Nanobody designs against a Caulobacter helix-turn-helix domain-containing protein

Target, the Caulobacter helix-turn-helix domain-containing protein (possibly one domain): MTSRLPGILGEIEDVAGTEAALQLARERGGTEMKFSGRPGGALARIVGDTAAAKITELLGTEKYCIPMATVRGERARREAAAQLVAKGFSTAKAALTVGVHQRTVERLRSPSKPMSKEPKLPGFDD

Starting nanobody, numbered sequentially along the chain: DVQLQASGGGSVQAGGSLRLSCVASQNIFGGSLLGWYRQVPGSQRERVALIYGRRTRYAGSVEGRFTISRDNAKNSIYLQMNNLKPEDSAVYYCRAISEHDYWGQGTQVTVSS

Backbone model:
Amino acid sequence: MTSRLPGILGEIEDVAGTEAALQLARERGGTEMKFSGRPGGALARIVGDTAAAKITELLGTEKYCIPMATVRGERARREAAAQLVAKGFSTAKAALTVGVHQRTVERLRSPSKPMSKEPKLPGFDD
Amino acid sequence: DVQLQASGGGSVQAGGSLRLSCVASQNIFGGSLLGWYRQVPGSQRERVALIYGRRTRYAGSVEGRFTISRDNAKNSIYLQMNNLKPEDSAVYYCRAISEHDYWGQGTQVTVSS
Repeated sequence: MTSRLPGILGEIEDVAGTEAALQLARERGGTEMKFSGRPGGALARIVGDTAAAKITELLGTEKYCIPMATVRGERARREAAAQLVAKGFSTAKAALTVGVHQRTVERLRSPSKPMSKEPKLPGFDD
Repeated sequence: DVQLQASGGGSVQAGGSLRLSCVASQNIFGGSLLGWYRQVPGSQRERVALIYGRRTRYAGSVEGRFTISRDNAKNSIYLQMNNLKPEDSAVYYCRAISEHDYWGQGTQVTVSS
């Protein structure tokens, strides 16, 4: 398995480049966004007119949930999710944050050890 | 829990046809980006076909030979593969992207010359 950005960010990287995918994650991660290929539209203001056209050629103009994290590779994402849960994040929030299915995060939880008091993660808004 | 179950693979002579199926355990295909990908050992997975709404996209190497379709009532997507070539041999995976990214387990397609 190649080291890909999570969900639609991997698809966006393939057609519009890494910088566009990372910029979109930075600006809209954790939110839903309706894509538009129009010059000057919401997507184009984030990634540029050319990238927005390429992205919508591939993905269309529907509403997509933008992954918050940009950790590459399924194993690394599972590890990141485990760290978030250990720090007190819900399994639903951890899964959305790192771009994995919630069931995957639920399997990572260990009920045999109480979690520490939650510290804030540097660089995360939630 | 959502699971995608891919089937329909097998062995076929060059020029033959196969139809792949992928069924979801829950109704998740509405509003999702759906597709088929394939992988040869040692290589990255490559995009073969995508469908969203009425719009389809294909890899150049399969355009005109492969057709993706869906049946929302059966929670299924399909890949009709015609005029198969040895280079189409791979494990084929179905995928659904919505709030989450779901992958099927894969089905092997082997095309003999």

All structures and changes in binding described here are predictions, not measurements.

1. The substitutions p.Ile97Leu and p.Glu99Trp alter the binder's CDR3, where Ile97 rests on target Ile8 and Glu99 grazes target Cys65. The design outperforms the start in silico and becomes the baseline. In a shifted pose, Leu97 meets target Gly7 and Ile8, while Trp99 covers target Gly30, Thr31, Cys65 and Ile66. The broad indole plausibly suits this strand surface, though neither substitution is isolated.

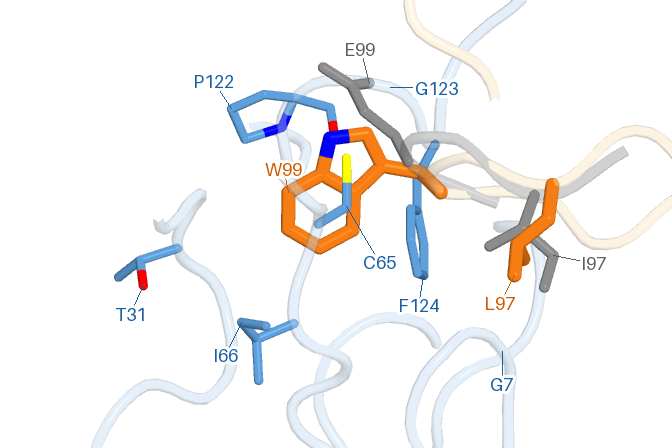
The substitutions p.Ile97Leu and p.Glu99Trp near target Gly7, Thr31, Cys65 and Ile66, with old side chains gray, new ones orange and target residues blue. In every panel, a dashed line is a polar contact in that particular model; a bond that most other predictions lack is treated as absent in the text.

2. In CDR2, p.Arg55Phe and p.Arg57Asn replace arginines that respectively brush target Gly60 and hydrogen-bond to the backbone of target Glu57. The pair comes out far ahead in the prediction and joins the baseline. Phe55 lies across target Leu58, Leu59 and Gly60; Asn57 keeps the hydrogen bond and adds contact with target Leu58. Better coverage of this hydrophobic helix end may explain their joint gain.

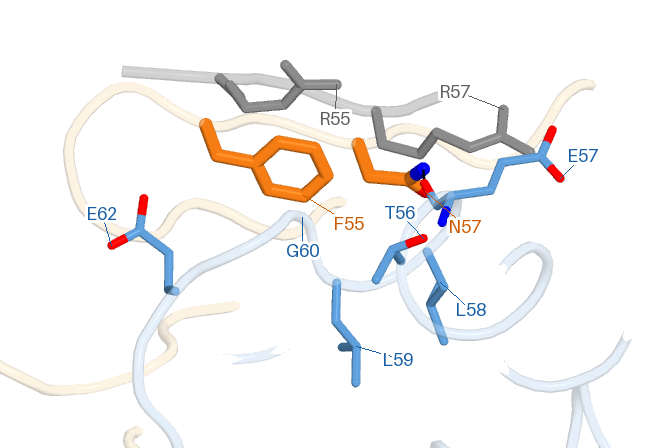
The substitutions p.Arg55Phe and p.Arg57Asn beside target Glu57 through Gly60.

3. The substitution p.Leu33Phe enlarges a CDR1 residue that leans on target Tyr64. It underperforms the baseline by a wide margin in silico. Phe33 additionally reaches target Ile8, Glu11 and Leu59, but the rigid ring may crowd this space.

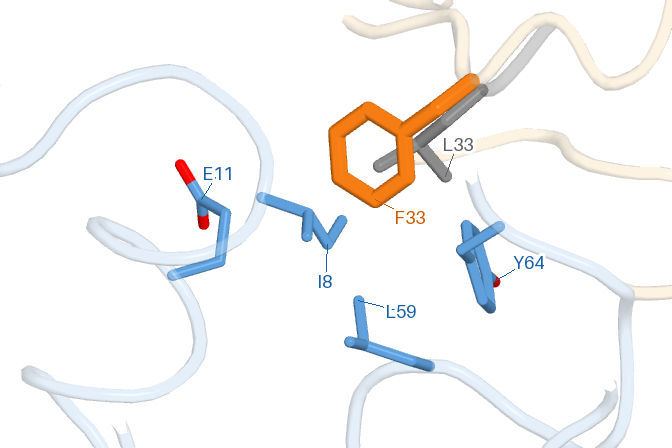
The substitution p.Leu33Phe among target Ile8, Glu11, Leu59 and Tyr64.

4. This design combines p.Tyr52His in CDR2 with p.Arg95His in CDR3. Tyr52 contacts target Glu62 and Tyr64 and hydrogen-bonds to the target's Lys63 backbone; Arg95 forms a salt bridge with target Glu11. The combination is predicted to destabilize the complex greatly. His52 preserves the tyrosine's contacts, whereas His95 hardly reaches target Glu11, making the lost bridge the likelier cause.

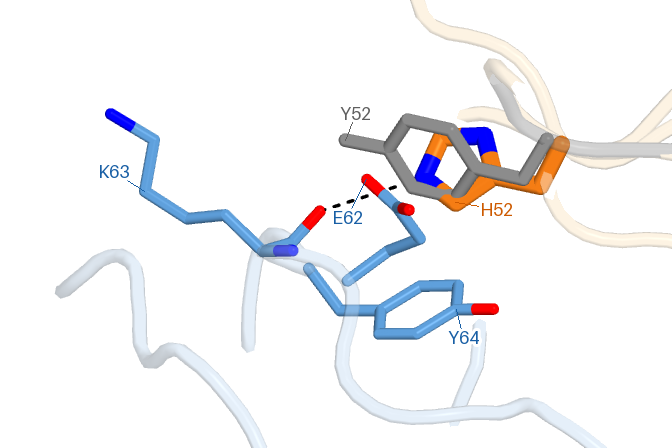
The substitution p.Tyr52His beside target Glu62, Lys63 and Tyr64.

5. On its own, p.Tyr52Arg replaces the same CDR2 tyrosine lying along target Glu62, Lys63 and Tyr64. It is predicted to stabilize the complex and is carried forward. Arg52 makes the same contacts, including the backbone hydrogen bond. Its positive charge may complement target Glu62, although no salt bridge is modelled.

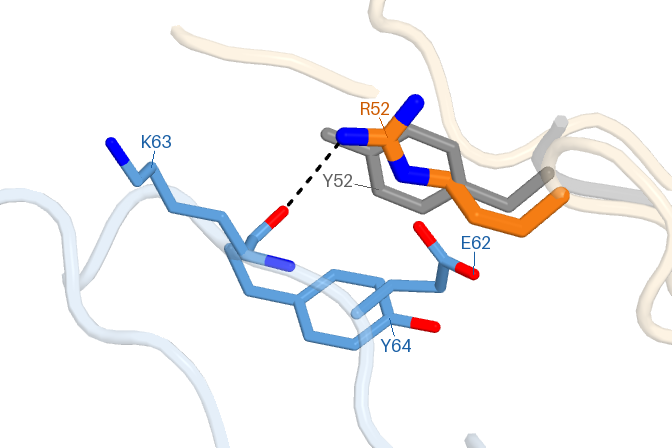
The substitution p.Tyr52Arg beside target Glu62, Lys63 and Tyr64.

6. Next, p.Arg52Phe changes that CDR2 contact with target Glu62 through Tyr64, and p.Ser98Gly removes a CDR3 side chain skimming target Cys65. The design comes out behind in the prediction. Phe52 retains the packing but cannot hydrogen-bond to target Lys63, and Gly98 remains peripheral. The missing bond, the missing charge or added loop flexibility could be responsible.

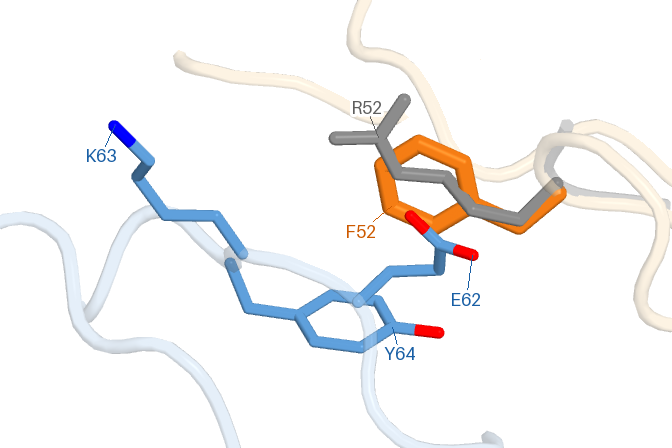
The substitution p.Arg52Phe beside target Glu62, Lys63 and Tyr64.

7. Two CDR2 substitutions, p.Leu50Tyr and p.Phe55Val, affect residues that both touch target Leu58, with Phe55 extending to target Leu59 and Gly60. In silico, the design heavily underperforms the baseline. No reliable pose emerges, so any disruption of the hydrophobic fit is conjecture.

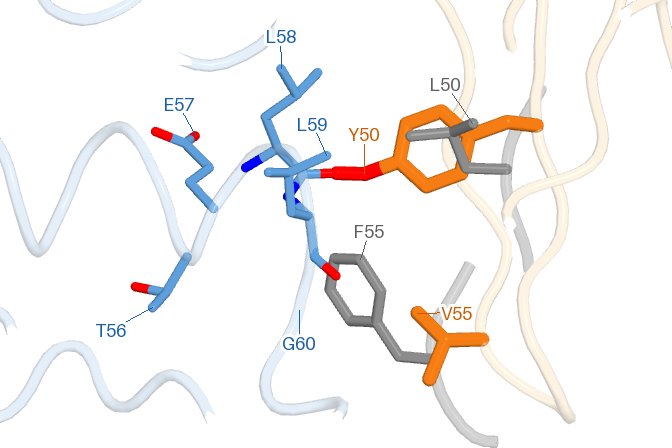
The substitutions p.Leu50Tyr and p.Phe55Val near target Thr56 through Gly60.

8. Here p.Asn57Leu in CDR2 accompanies p.Asp101Ser in CDR3. Asn57 hydrogen-bonds to the target's Glu57 backbone and touches its Leu58, while Asp101 grazes target Gly7. The prediction puts this design far behind. Its placement is uncertain; leucine's side chain cannot make the hydrogen bond, but either substitution could be at fault.

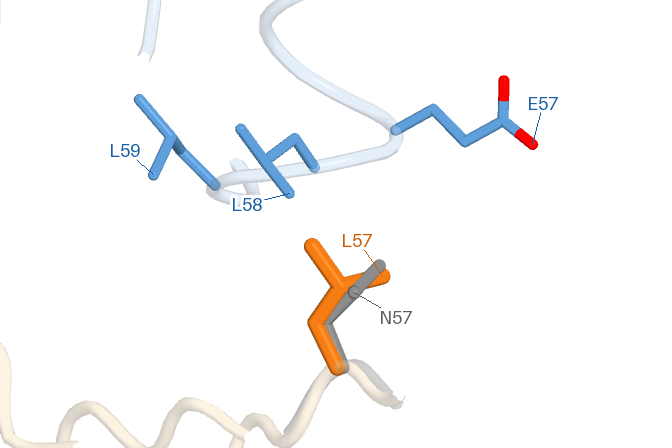
The substitution p.Asn57Leu, overlaid on the baseline pose, near target Glu57, Leu58 and Leu59.

9. The CDR3 substitutions p.Asp101Glu and p.Tyr102Asp replace residues in faint contact with target Gly7 and His101, respectively. Together they are predicted to destabilize the complex substantially. The pose moves: binder Glu101 pairs with target Arg77 but approaches target Glu74, Asp102 finds no lasting partner, and Leu97 leaves target Gly7 and Ile8. Repulsion and lost packing may outweigh the new salt bridge.

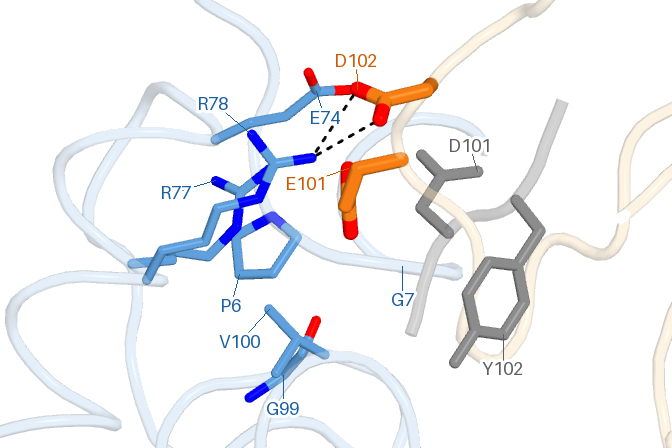
The substitutions p.Asp101Glu and p.Tyr102Asp near target Gly7, Glu74 and Arg77, with the old binder overlaid on the new pose.

10. With p.Arg95Tyr, an aromatic residue replaces the CDR3 arginine that pairs with target Glu11. The design falls far behind in the prediction. Tyr95 touches and hydrogen-bonds to that glutamate in a shifted pose, suggesting that a neutral donor is a poor replacement for positive charge here.

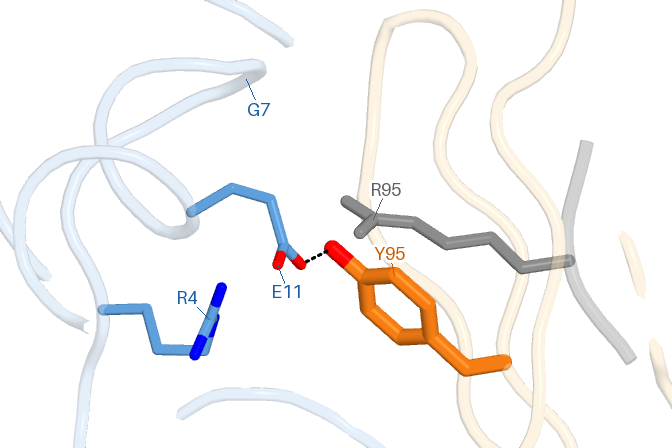
The substitution p.Arg95Tyr near target Arg4, Gly7 and Glu11.

11. The substitution p.Asp101Gln neutralizes and lengthens the CDR3 residue that brushes target Gly7. It underperforms severely in silico. There is no dependable pose, and the aspartate's slight contact does not explain so large an effect.

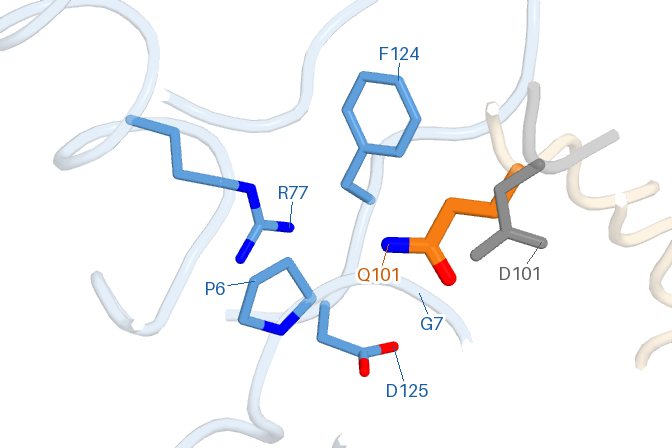
The substitution p.Asp101Gln near target Pro6, Gly7 and Arg77.

12. Alone, p.Phe55Val shrinks the CDR2 side chain spanning target Leu58, Leu59 and Gly60. A large destabilization of the complex is predicted. Val55 only just reaches target Gly60, which supports the inference that the ring's coverage of the two leucines matters.

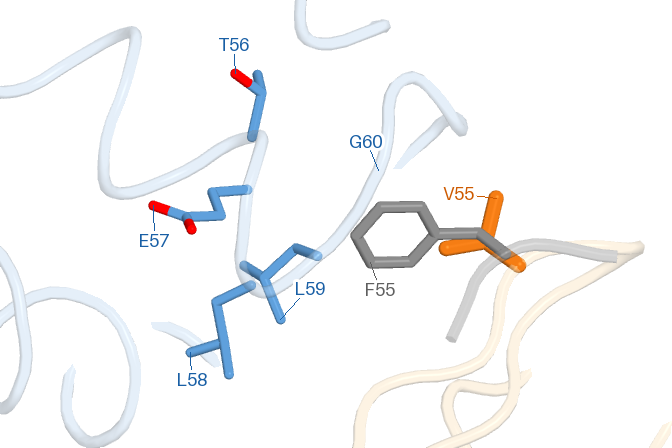
The substitution p.Phe55Val beside target Thr56 through Gly60.

13. In CDR3, p.Ser98Pro replaces a serine that scarcely meets target Cys65. The prediction places it far behind the baseline. Pro98 holds no steady contact, the pose shifts, and neighbouring Trp99 loses target Thr31 and Glu32. Proline's constrained backbone may misalign the tryptophan.

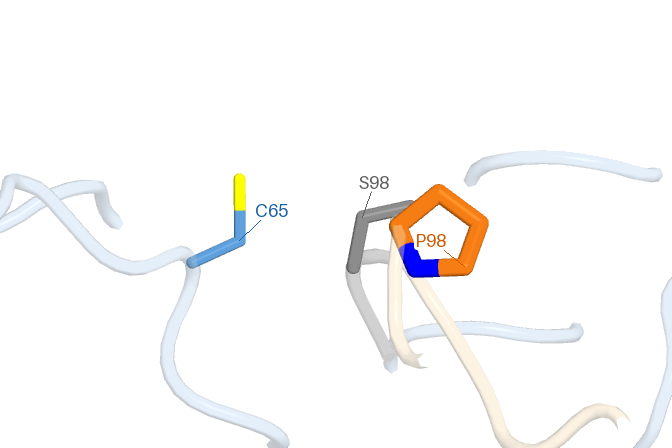
The substitution p.Ser98Pro beside target Cys65.

14. The substitution p.Leu97Ser puts a small polar residue where CDR3 rests on target Gly7 and Ile8. This design underperforms in silico. Ser97 merely skims both, and binder framework residues Tyr37 and Arg47 lose, respectively, their packing and salt bridge with target Glu11. Leucine probably helps seat the binder against this helix.

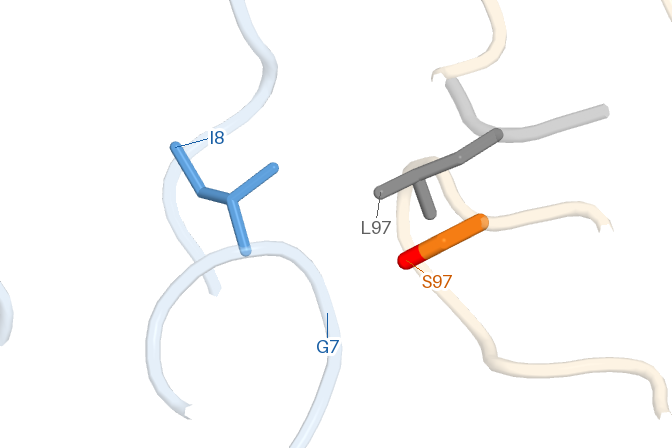
The substitution p.Leu97Ser beside target Gly7 and Ile8.

15. This design pairs p.Arg52Tyr in CDR2 with p.Trp99Glu in CDR3. Arg52 lies along target Glu62 through Tyr64, and Trp99 covers target Gly30 through Glu32, Cys65 and Ile66. The two reversions are predicted to destabilize the complex sharply. The pose is unresolved. Since Tyr52 alone trails arginine by less (design 5), exchanging the indole for an acid near target Glu32 probably contributes much of the loss.

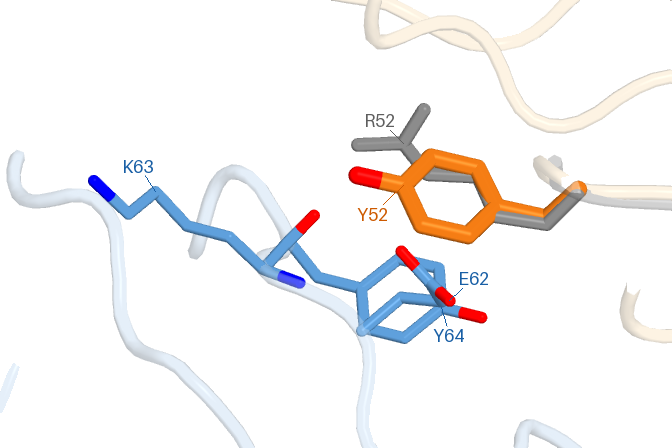
The substitution p.Arg52Tyr, overlaid on the baseline pose, near target Glu62, Lys63 and Tyr64.

16. The substitutions p.Leu50Tyr and p.Leu97Met change a CDR2 leucine against target Leu58 and a CDR3 leucine against target Gly7 and Ile8. They come out far behind in the prediction. Both new side chains reach target Glu11, Met97 loses target Ile8, and binder Arg47 loses its salt bridges to target Glu11 and Asp14. The newcomers may intrude on this charged network.

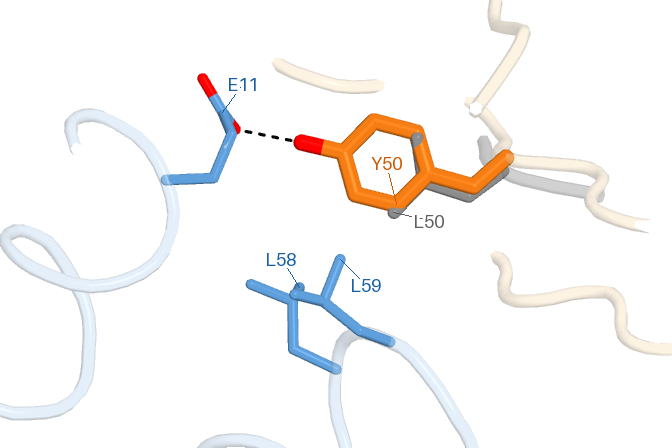
The substitution p.Leu50Tyr near target Glu11, Leu58 and Leu59.

17. In CDR1, p.Leu33Ser replaces the leucine against target Tyr64, while p.Tyr102Arg changes a CDR3 residue grazing target His101. The design greatly underperforms in silico. Arg102 hydrogen-bonds to that histidine, but Ser33 makes only glancing contacts and, as the pose shifts, binder Arg52 loses target Glu62 through Tyr64. Those losses seem to outweigh the added bond.

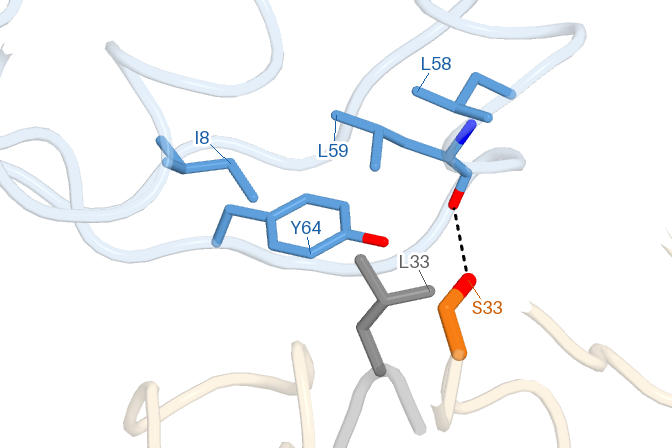
The substitution p.Leu33Ser among target Ile8, Leu58, Leu59 and Tyr64.

Design 5 is the best overall, carrying p.Tyr52Arg, p.Arg55Phe, p.Arg57Asn, p.Ile97Leu and p.Glu99Trp. It comes out far ahead of the start in the prediction, with a confidently modelled interface.

Final sequence: DVQLQASGGGSVQAGGSLRLSCVASQNIFGGSLLGWYRQVPGSQRERVALIRGRFTNYAGSVEGRFTISRDNAKNSIYLQMNNLKPEDSAVYYCRALSWHDYWGQGTQVTVSS

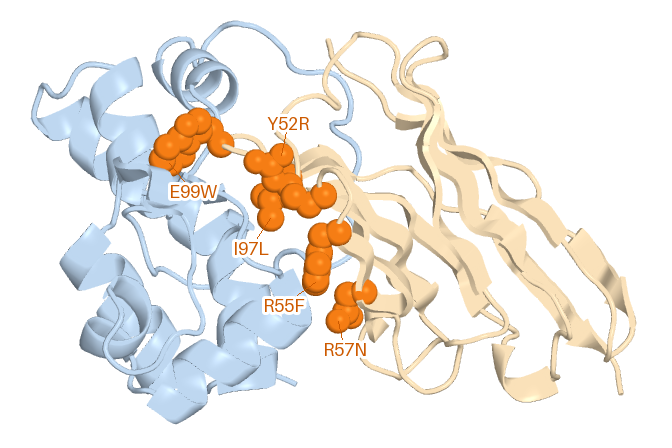
The final complex, with the target pale blue, the binder pale orange and side chains that differ from the start as orange spheres.

The predictions favor hydrophobic coverage of three patches: an aromatic ring at binder position 55 over target Leu58 and Leu59, leucine at 97 against target Gly7 and Ile8, and probably tryptophan at 99 across the target's strands. They also favor positive charge facing acids, with binder Arg95 and Arg47 at target Glu11, Arg47 also at target Asp14, and Arg52 near target Glu62. Binder Arg52 and Asn57 supply hydrogen bonds to the target backbone, although Asn57, like Trp99, is never tested alone.

The predictions disfavor small side chains at binder positions 55 and 97, neutral ones at 95, proline at 98 and aromatic bulk at 33, and possibly at 50. Every design replacing binder Asp101 also falls far behind, despite its slight contact. In these models, new contacts that disturb the hydrophobic patches or the charge network around target Glu11 tend to be a poor trade.